# Mutating a minibinder against an archaeal transcription elongation factor

The target was a transcription elongation factor from a Thermoproteota archaeon, or possibly one domain of it.

Target sequence: MRSSNLGIKMGRRRRMRRVVRRTIKPEMFRCPACHHNSIIIDLNRKENKADVRCLECSLHEVLEIDPEEEDVDVYTRFYDAYYE

Starting binder: SALRMIARVFRRAGLRHLMRLRPQPPSRGARERRARARRRLERFLARESSPRIRRNAKDVLAFLRQYVRPSEQEAILTRFIESRRLLEDAARLQ

In silico complex, binder last:
Amino acid sequence: MRSSNLGIKMGRRRRMRRVVRRTIKPEMFRCPACHHNSIIIDLNRKENKADVRCLECSLHEVLEIDPEEEDVDVYTRFYDAYYE
Amino acid sequence: SALRMIARVFRRAGLRHLMRLRPQPPSRGARERRARARRRLERFLARESSPRIRRNAKDVLAFLRQYVRPSEQEAILTRFIESRRLLEDAARLQ
Repeated sequence: MRSSNLGIKMGRRRRMRRVVRRTIKPEMFRCPACHHNSIIIDLNRKENKADVRCLECSLHEVLEIDPEEEDVDVYTRFYDAYYE
Repeated sequence: SALRMIARVFRRAGLRHLMRLRPQPPSRGARERRARARRRLERFLARESSPRIRRNAKDVLAFLRQYVRPSEQEAILTRFIESRRLLEDAARLQ
């Protein structure tokens, strides 16, 4: 399984030691499985896909997106699908 | 973050009691109630052109999913959508 889009890979940087990194840290959402505030959503608009993953429990899903969708739209769809 | 801003707006609007709600397991009624809140948001977005206000309304629904039981989400979302000031405050306080 090779994901080369956006280079989304765990452990790329230690965020706590670089204050500048706070401004580029993606917004985090509450995970429906483990309830930590640890869901990260990365949008790939060239491929119309979003990568949704939990940094605490390894929950992970790739969703297709519409061009106008934002990360919160993807989160809400993901959340609703999880509880279906 | 937007979630922290929405929580602050909740406190100012007197909705602090809703932030103690725990997520609830899925049920048939919960699915329908979540769908009603989503449709309410969609109706609002059909008439709203401000990217900032549209985003704030989406943030409210995402917050409600995380912390508020499904039966209250549509009513609370409606309160925010009908109060342009609440939506603008969320954007200004970030």

All structures and changes in binding described here were computed from predicted interfaces, not measured.

## R31H and R65N

The mutant carrying R31H and R65N scored far below the starting design, which remained the parent. Binder R65, in helix 3, had formed a salt bridge with target D80, lain against target Y79 and made a backbone hydrogen bond to it. Binder R31, in helix 2, had only grazed target E84. The mutant could not be placed reliably, plausibly because short, neutral asparagine cannot replace that salt bridge.

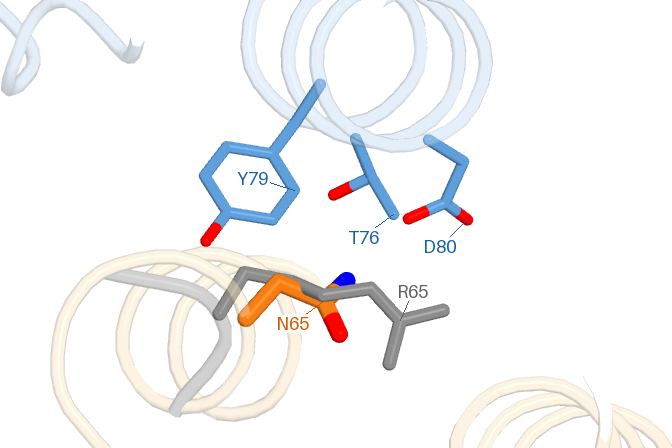
R65N overlaid on the parent's pose, with the old side chain gray, the new one orange and target T76, Y79 and D80 blue. Only one of the repeated predictions is pictured each time, with dashes for its possible hydrogen bonds; the text follows the consensus of the predictions, so the two can differ.

## R22P and Q66M

With R22P and Q66M, the binder scored above the parent and replaced it. In helix 3, Q66 had hydrogen-bonded with target R30 and rested against R30 and Y75. Methionine gave up the hydrogen bonds but kept both neighbors and added target F29, an aromatic partner suited to its flexible, nonpolar chain. Binder A62 also gained contact with target Y75. In a binder loop, P22 brushed target R30, whereas R22 had lacked a steady partner. Either mutation could have contributed.

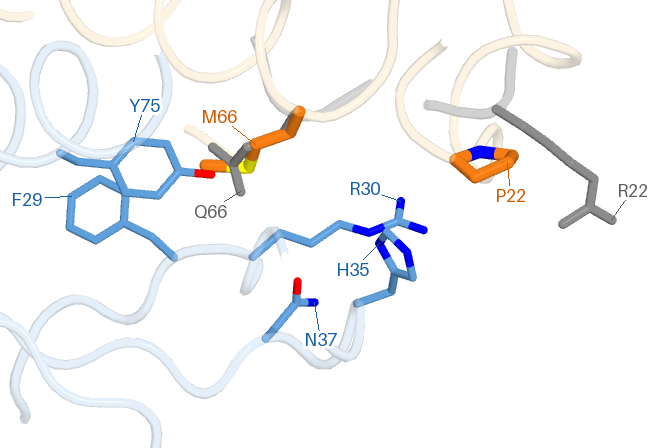
Q66M and R22P with target F29, R30, H35, N37 and Y75.

## P22A and R34V

Combining P22A with R34V gave a score far below the parent's and no dependable binding arrangement. Binder P22 had hardly touched the target, but R34, in helix 2, had paired with target D80. Valine carries no charge, so losing that pair was the likelier cause.

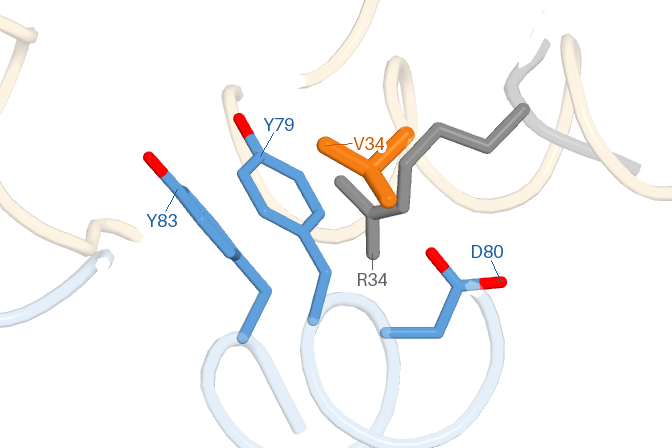
R34V with target Y79, D80 and Y83.

## L3Y and K58N

The L3Y and K58N mutant scored far below the parent. Binder K58, in helix 3, had formed salt bridges with target E70 and D73 while lying along V72 and D73. Binder L3, in helix 1, had only skimmed target E27 and M28. The mutant's placement was uncertain, perhaps because asparagine lacks lysine's reach and charge.

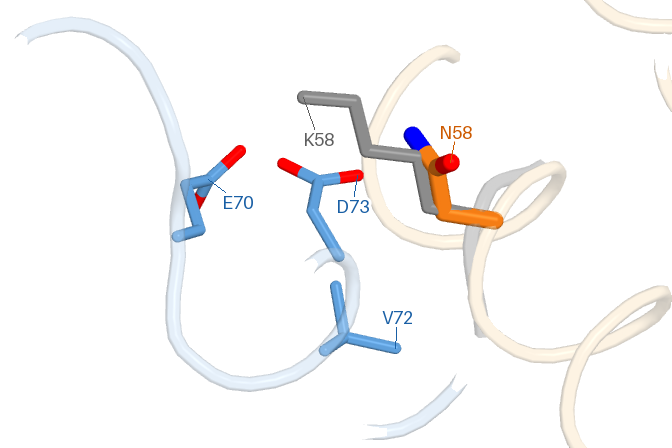
K58N on the parent's pose, with target E70, V72 and D73.

## R55D and R65G

Together, R55D and R65G scored far below the parent, without a credible docked structure. Binder R55, in helix 3, had paired with target E70 and D71 and leaned on V72. Aspartate would probably be repelled there, while glycine at 65 left no side chain for target Y79 or D80 and may have loosened the helix.

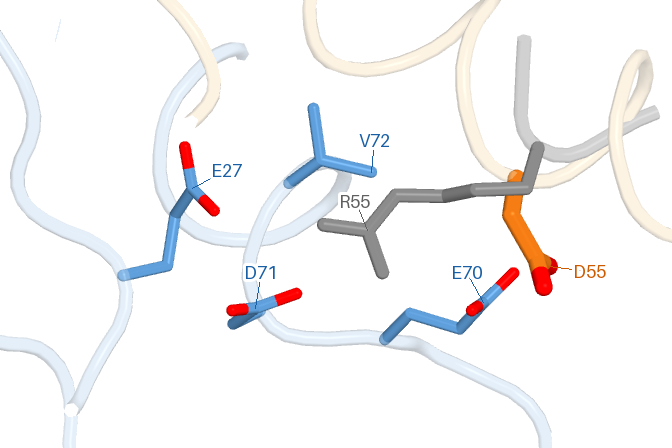
R55D on the parent's pose, with target E27, E70, D71 and V72.

## L3I and R55N

A mutant with L3I and R55N scored far below the parent and could not be positioned with confidence. The leucine swap was conservative and peripheral, which suggests that removing the positive charge facing target E70 and D71 was costly even without reversing it.

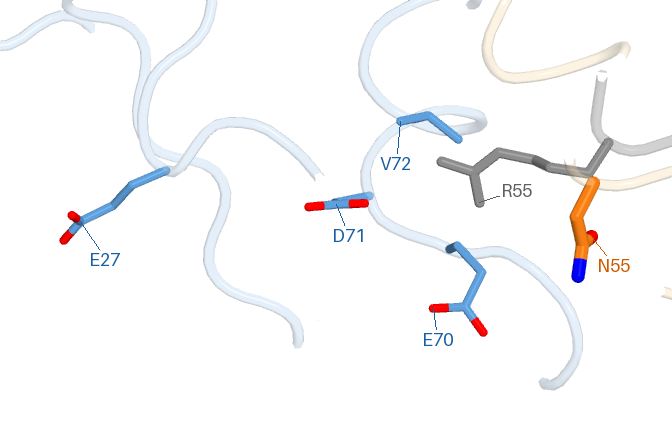
R55N with target E27, E70, D71 and V72.

## R20Y and L61M

R20Y with L61M scored far below the parent. Binder loop position 20 grazed target R30 before and after. In helix 3, L61 had sat against target T76, which methionine scarcely touched.

Elsewhere, binder R55 traded target D71 and V72 for a salt bridge with D73, and binder K58 lost its bridge to target E70. Binder P22 gained a backbone hydrogen bond to target R30, and binder A62 met target V72. Branched leucine may have seated the helix better against the acidic patch.

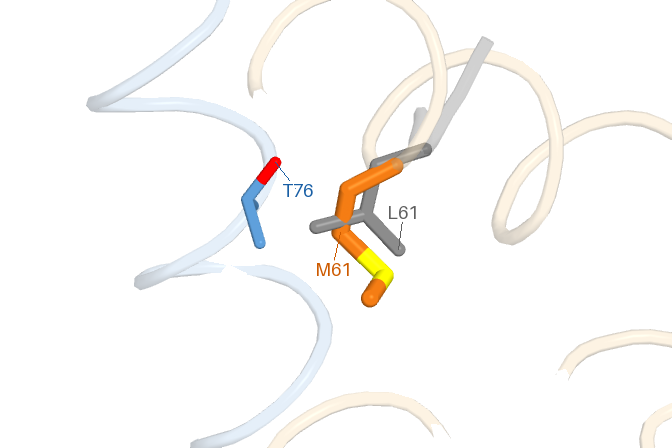
L61M with target T76.

## R55W and Y67Q

Introducing R55W and Y67Q put the score far below the parent's and left the binding mode unresolved. Bulky, neutral tryptophan could not reproduce the salt bridges to target E70 and D71. Binder Y67, in helix 3, had lain against target R30 and hydrogen-bonded to N37, so its loss may also have mattered.

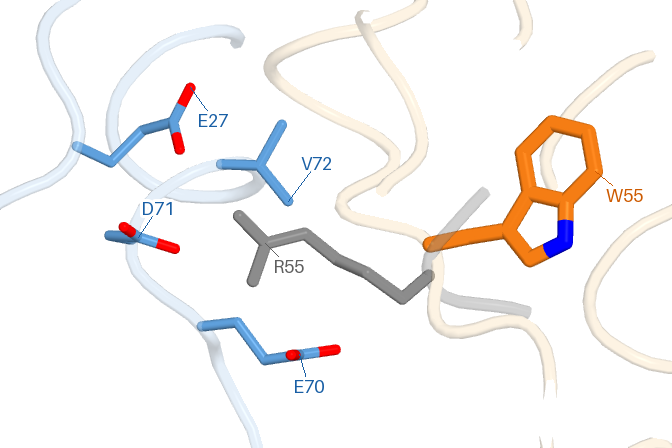
R55W on the parent's pose, with target E27, E70, D71 and V72.

## K58Y and D59N

The K58Y and D59N pair scored far below the parent, with no trustworthy placement. Binder D59 had made only glancing contact with target V72, so suspicion fell mainly on the loss of lysine's charge beside target E70 and D73.

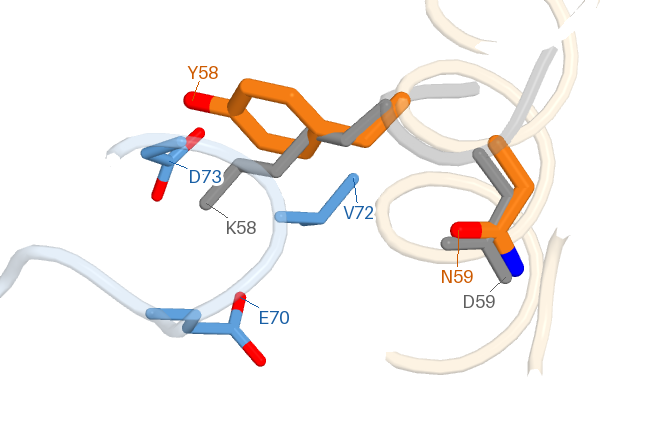
K58Y and D59N on the parent's pose, with target E70, V72 and D73.

## R55E and R65K

Carrying R55E and R65K, the binder scored far below the parent and had no well-defined pose. Glutamate probably repelled target E70 and D71. Lysine preserved the charge that had faced target D80, but this pairing could not reveal whether it was an adequate substitute.

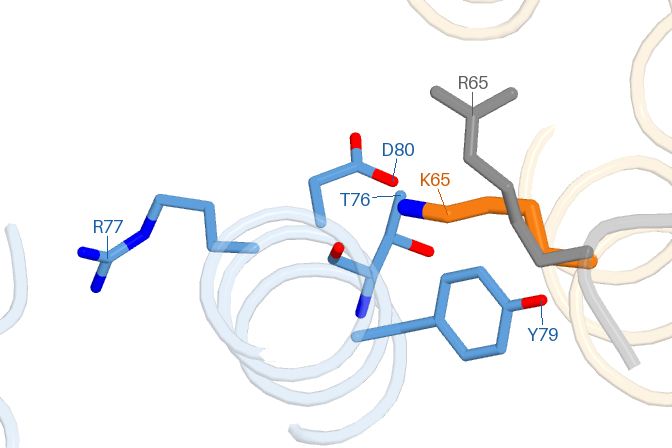
R65K on the parent's pose, with target T76, R77, Y79 and D80.

## R55V and Y67F

The mutant with R55V and Y67F scored far below the parent. Its contacts could not be assigned reliably, but valine removed the charge facing target E70 and D71, and phenylalanine lacked the hydroxyl that presumably bonded to target N37.

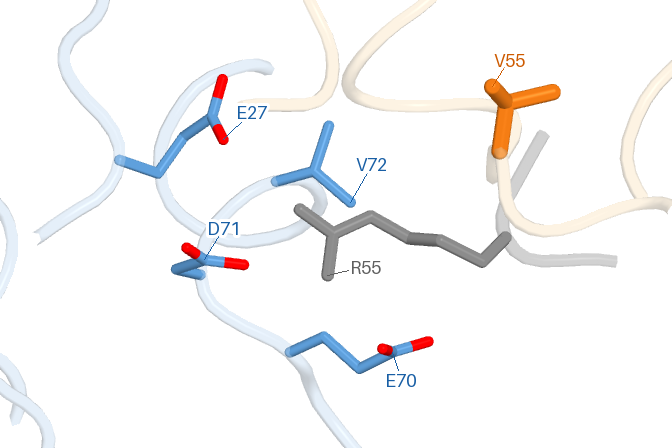
R55V on the parent's pose, with target E27, E70, D71 and V72.

## L21F and R65I

L21F plus R65I scored far below the parent and yielded no convincing complex. Binder loop residue L21 had just brushed target R30, whereas R65 had engaged target T76, Y79 and D80. Uncharged, β-branched isoleucine was therefore the more probable culprit.

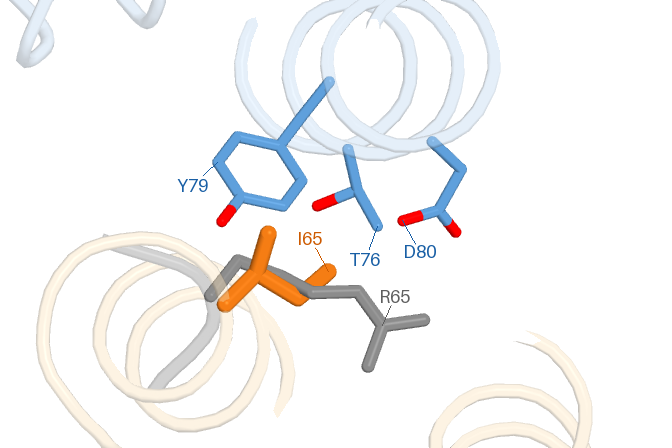
R65I on the parent's pose, with target T76, Y79 and D80.

## R20Y and R55Y

Two tyrosine mutations, R20Y and R55Y, scored far below the parent, leaving the binder's position in doubt. Lost salt bridges to target E70 and D71 offered an explanation. However, both mutants containing R20Y had now fared badly, so that mutation could not be assumed harmless.

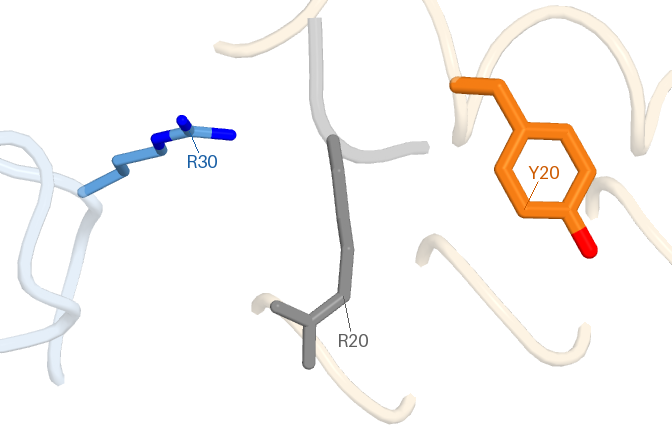
R20Y on the parent's pose, with target R30.

## L21M and M66L

With L21M and M66L, the design scored far below the parent and could not be docked confidently. Binder L21 had been marginal, while M66 had nestled against target F29, R30 and Y75. Leucine's branching may have fitted poorly, but the contacts did not explain so large a drop.

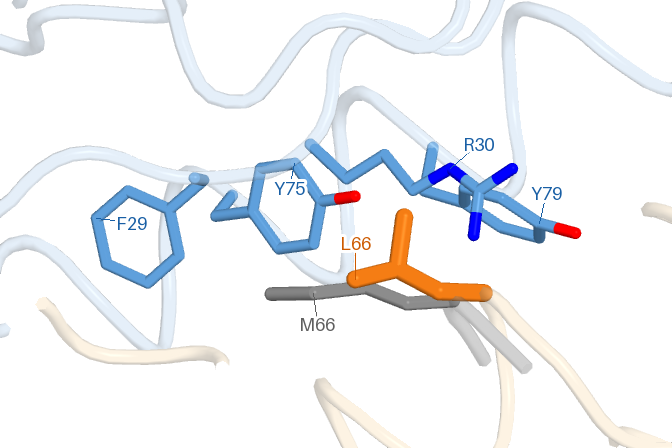
M66L on the parent's pose, with target F29, R30, Y75 and Y79.

## R34Y and R65E

The R34Y and R65E mutant scored far below the parent. Both binder arginines had formed salt bridges with target D80. Making one neutral and the other negative probably turned attraction into repulsion, and no reliable arrangement emerged.

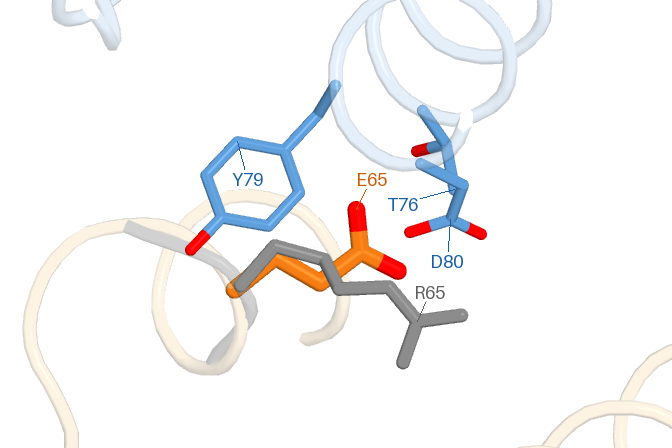
R65E on the parent's pose, with target T76, Y79 and D80.

## D59M and M66Q

D59M, combined with the reversion M66Q, scored above the parent, and both were carried forward. Where binder D59 had only skimmed target V72, methionine reached from helix 3 to target E27, F29 and V72. It plausibly helped by covering nonpolar surface and removing a negative charge near target acids, though it was not tested alone.

Binder Q66 recovered its hydrogen bonds with target R30 and lost contact with F29. Binder A2 and L3 gained backbone hydrogen bonds to target E27, with L3 also resting against it, while binder R55 lost contact with target V72.

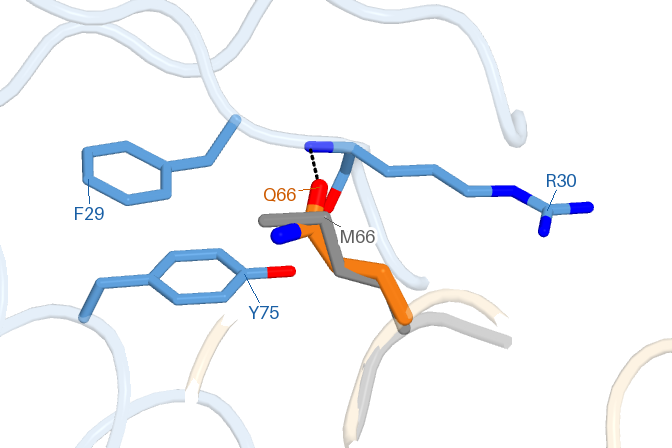
M66Q with target F29, R30 and Y75.

## M59A and R65L

M59A with R65L scored far below the new parent. Alanine lost target E27 and F29 and hardly reached V72. Leucine lay against target T76 and Y79 and kept the backbone hydrogen bond to Y79, but not the salt bridge with D80. Binder A62 shifted from target Y75 to V72, while binder R34 and Q66 picked up target Y79 and F29, respectively. These additions apparently could not offset the losses.

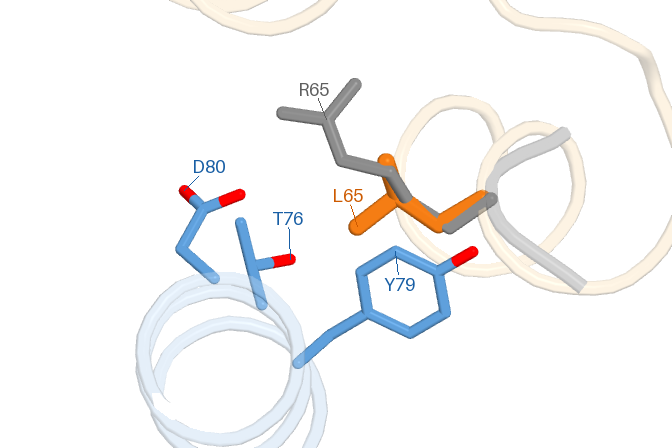
R65L with target T76, Y79 and D80.

## R34A and A62F

The combination of R34A and A62F scored far below the parent, with no clear binding mode. Alanine at 34 removed a salt bridge to target D80. Binder A62 had already sat against target Y75, so a phenyl ring there may have crowded helix 3 away from the target.

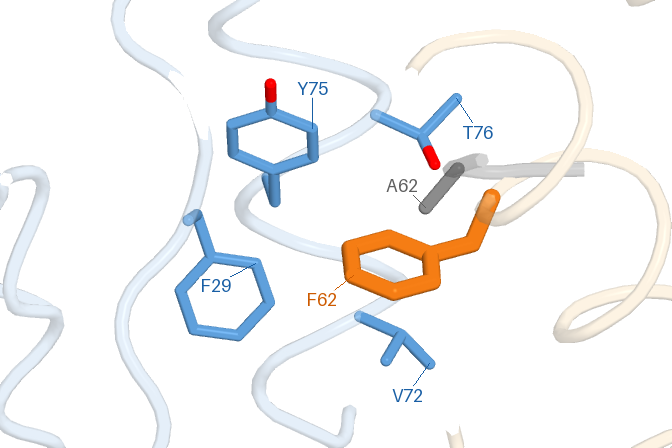
A62F with target F29, V72, Y75 and T76.

## Q66M and S71G

The Q66M and S71G mutant scored above the parent and took its place. Methionine again exchanged hydrogen bonds with target R30 for contact with F29, while staying against R30 and Y75. Binder position 71, in helix 4, had no consistent target contact before or after. Methionine was thus the likelier contributor, although an indirect effect of glycine remained possible.

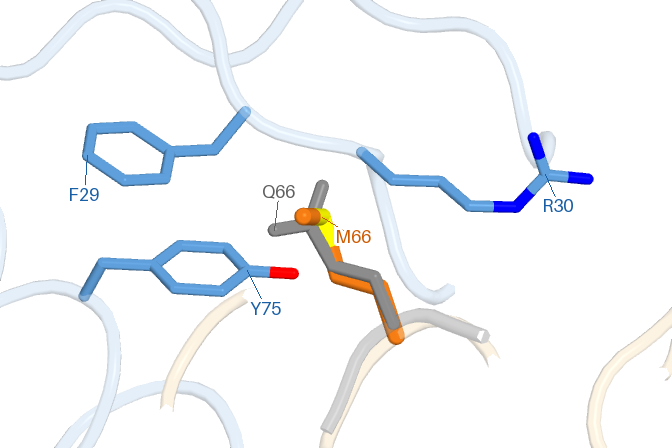
Q66M with target F29, R30 and Y75.

## The design with R22P, D59M, Q66M and S71G

This last mutant was the best overall. It scored far above the starting design, and its interface was predicted with confidence.

Final binder: SALRMIARVFRRAGLRHLMRLPPQPPSRGARERRARARRRLERFLARESSPRIRRNAKMVLAFLRMYVRPGEQEAILTRFIESRRLLEDAARLQ

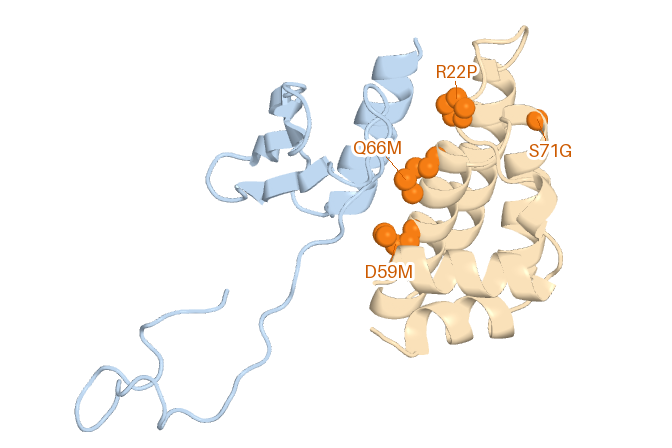
The final complex, with the target pale blue, the binder pale orange and side chains that differ from the start as orange spheres.

## What the predictions favored

The predictions favored long, positive side chains facing the target's acids: binder R55 at target E70 and D71, binder K58 at target E70 and D73, and binder R34 and R65 at target D80. Every mutant that altered one of these scored far below its parent, though each also carried a second mutation.

Between these charges, the preferred design placed flexible methionines at binder positions 59 and 66, both touching target F29, with M59 also covering target V72 and M66 target Y75. It kept a small alanine at 62, leucine at 61 and a tyrosine at 67 that met target R30 and N37, while the binder's N-terminus hydrogen-bonded to target E27.

The results argued against neutral or acidic replacements at binder positions 34, 55, 58 and 65 and, more tentatively, against alanine at 59, methionine at 61, a bulky ring at 62 and leucine at 66.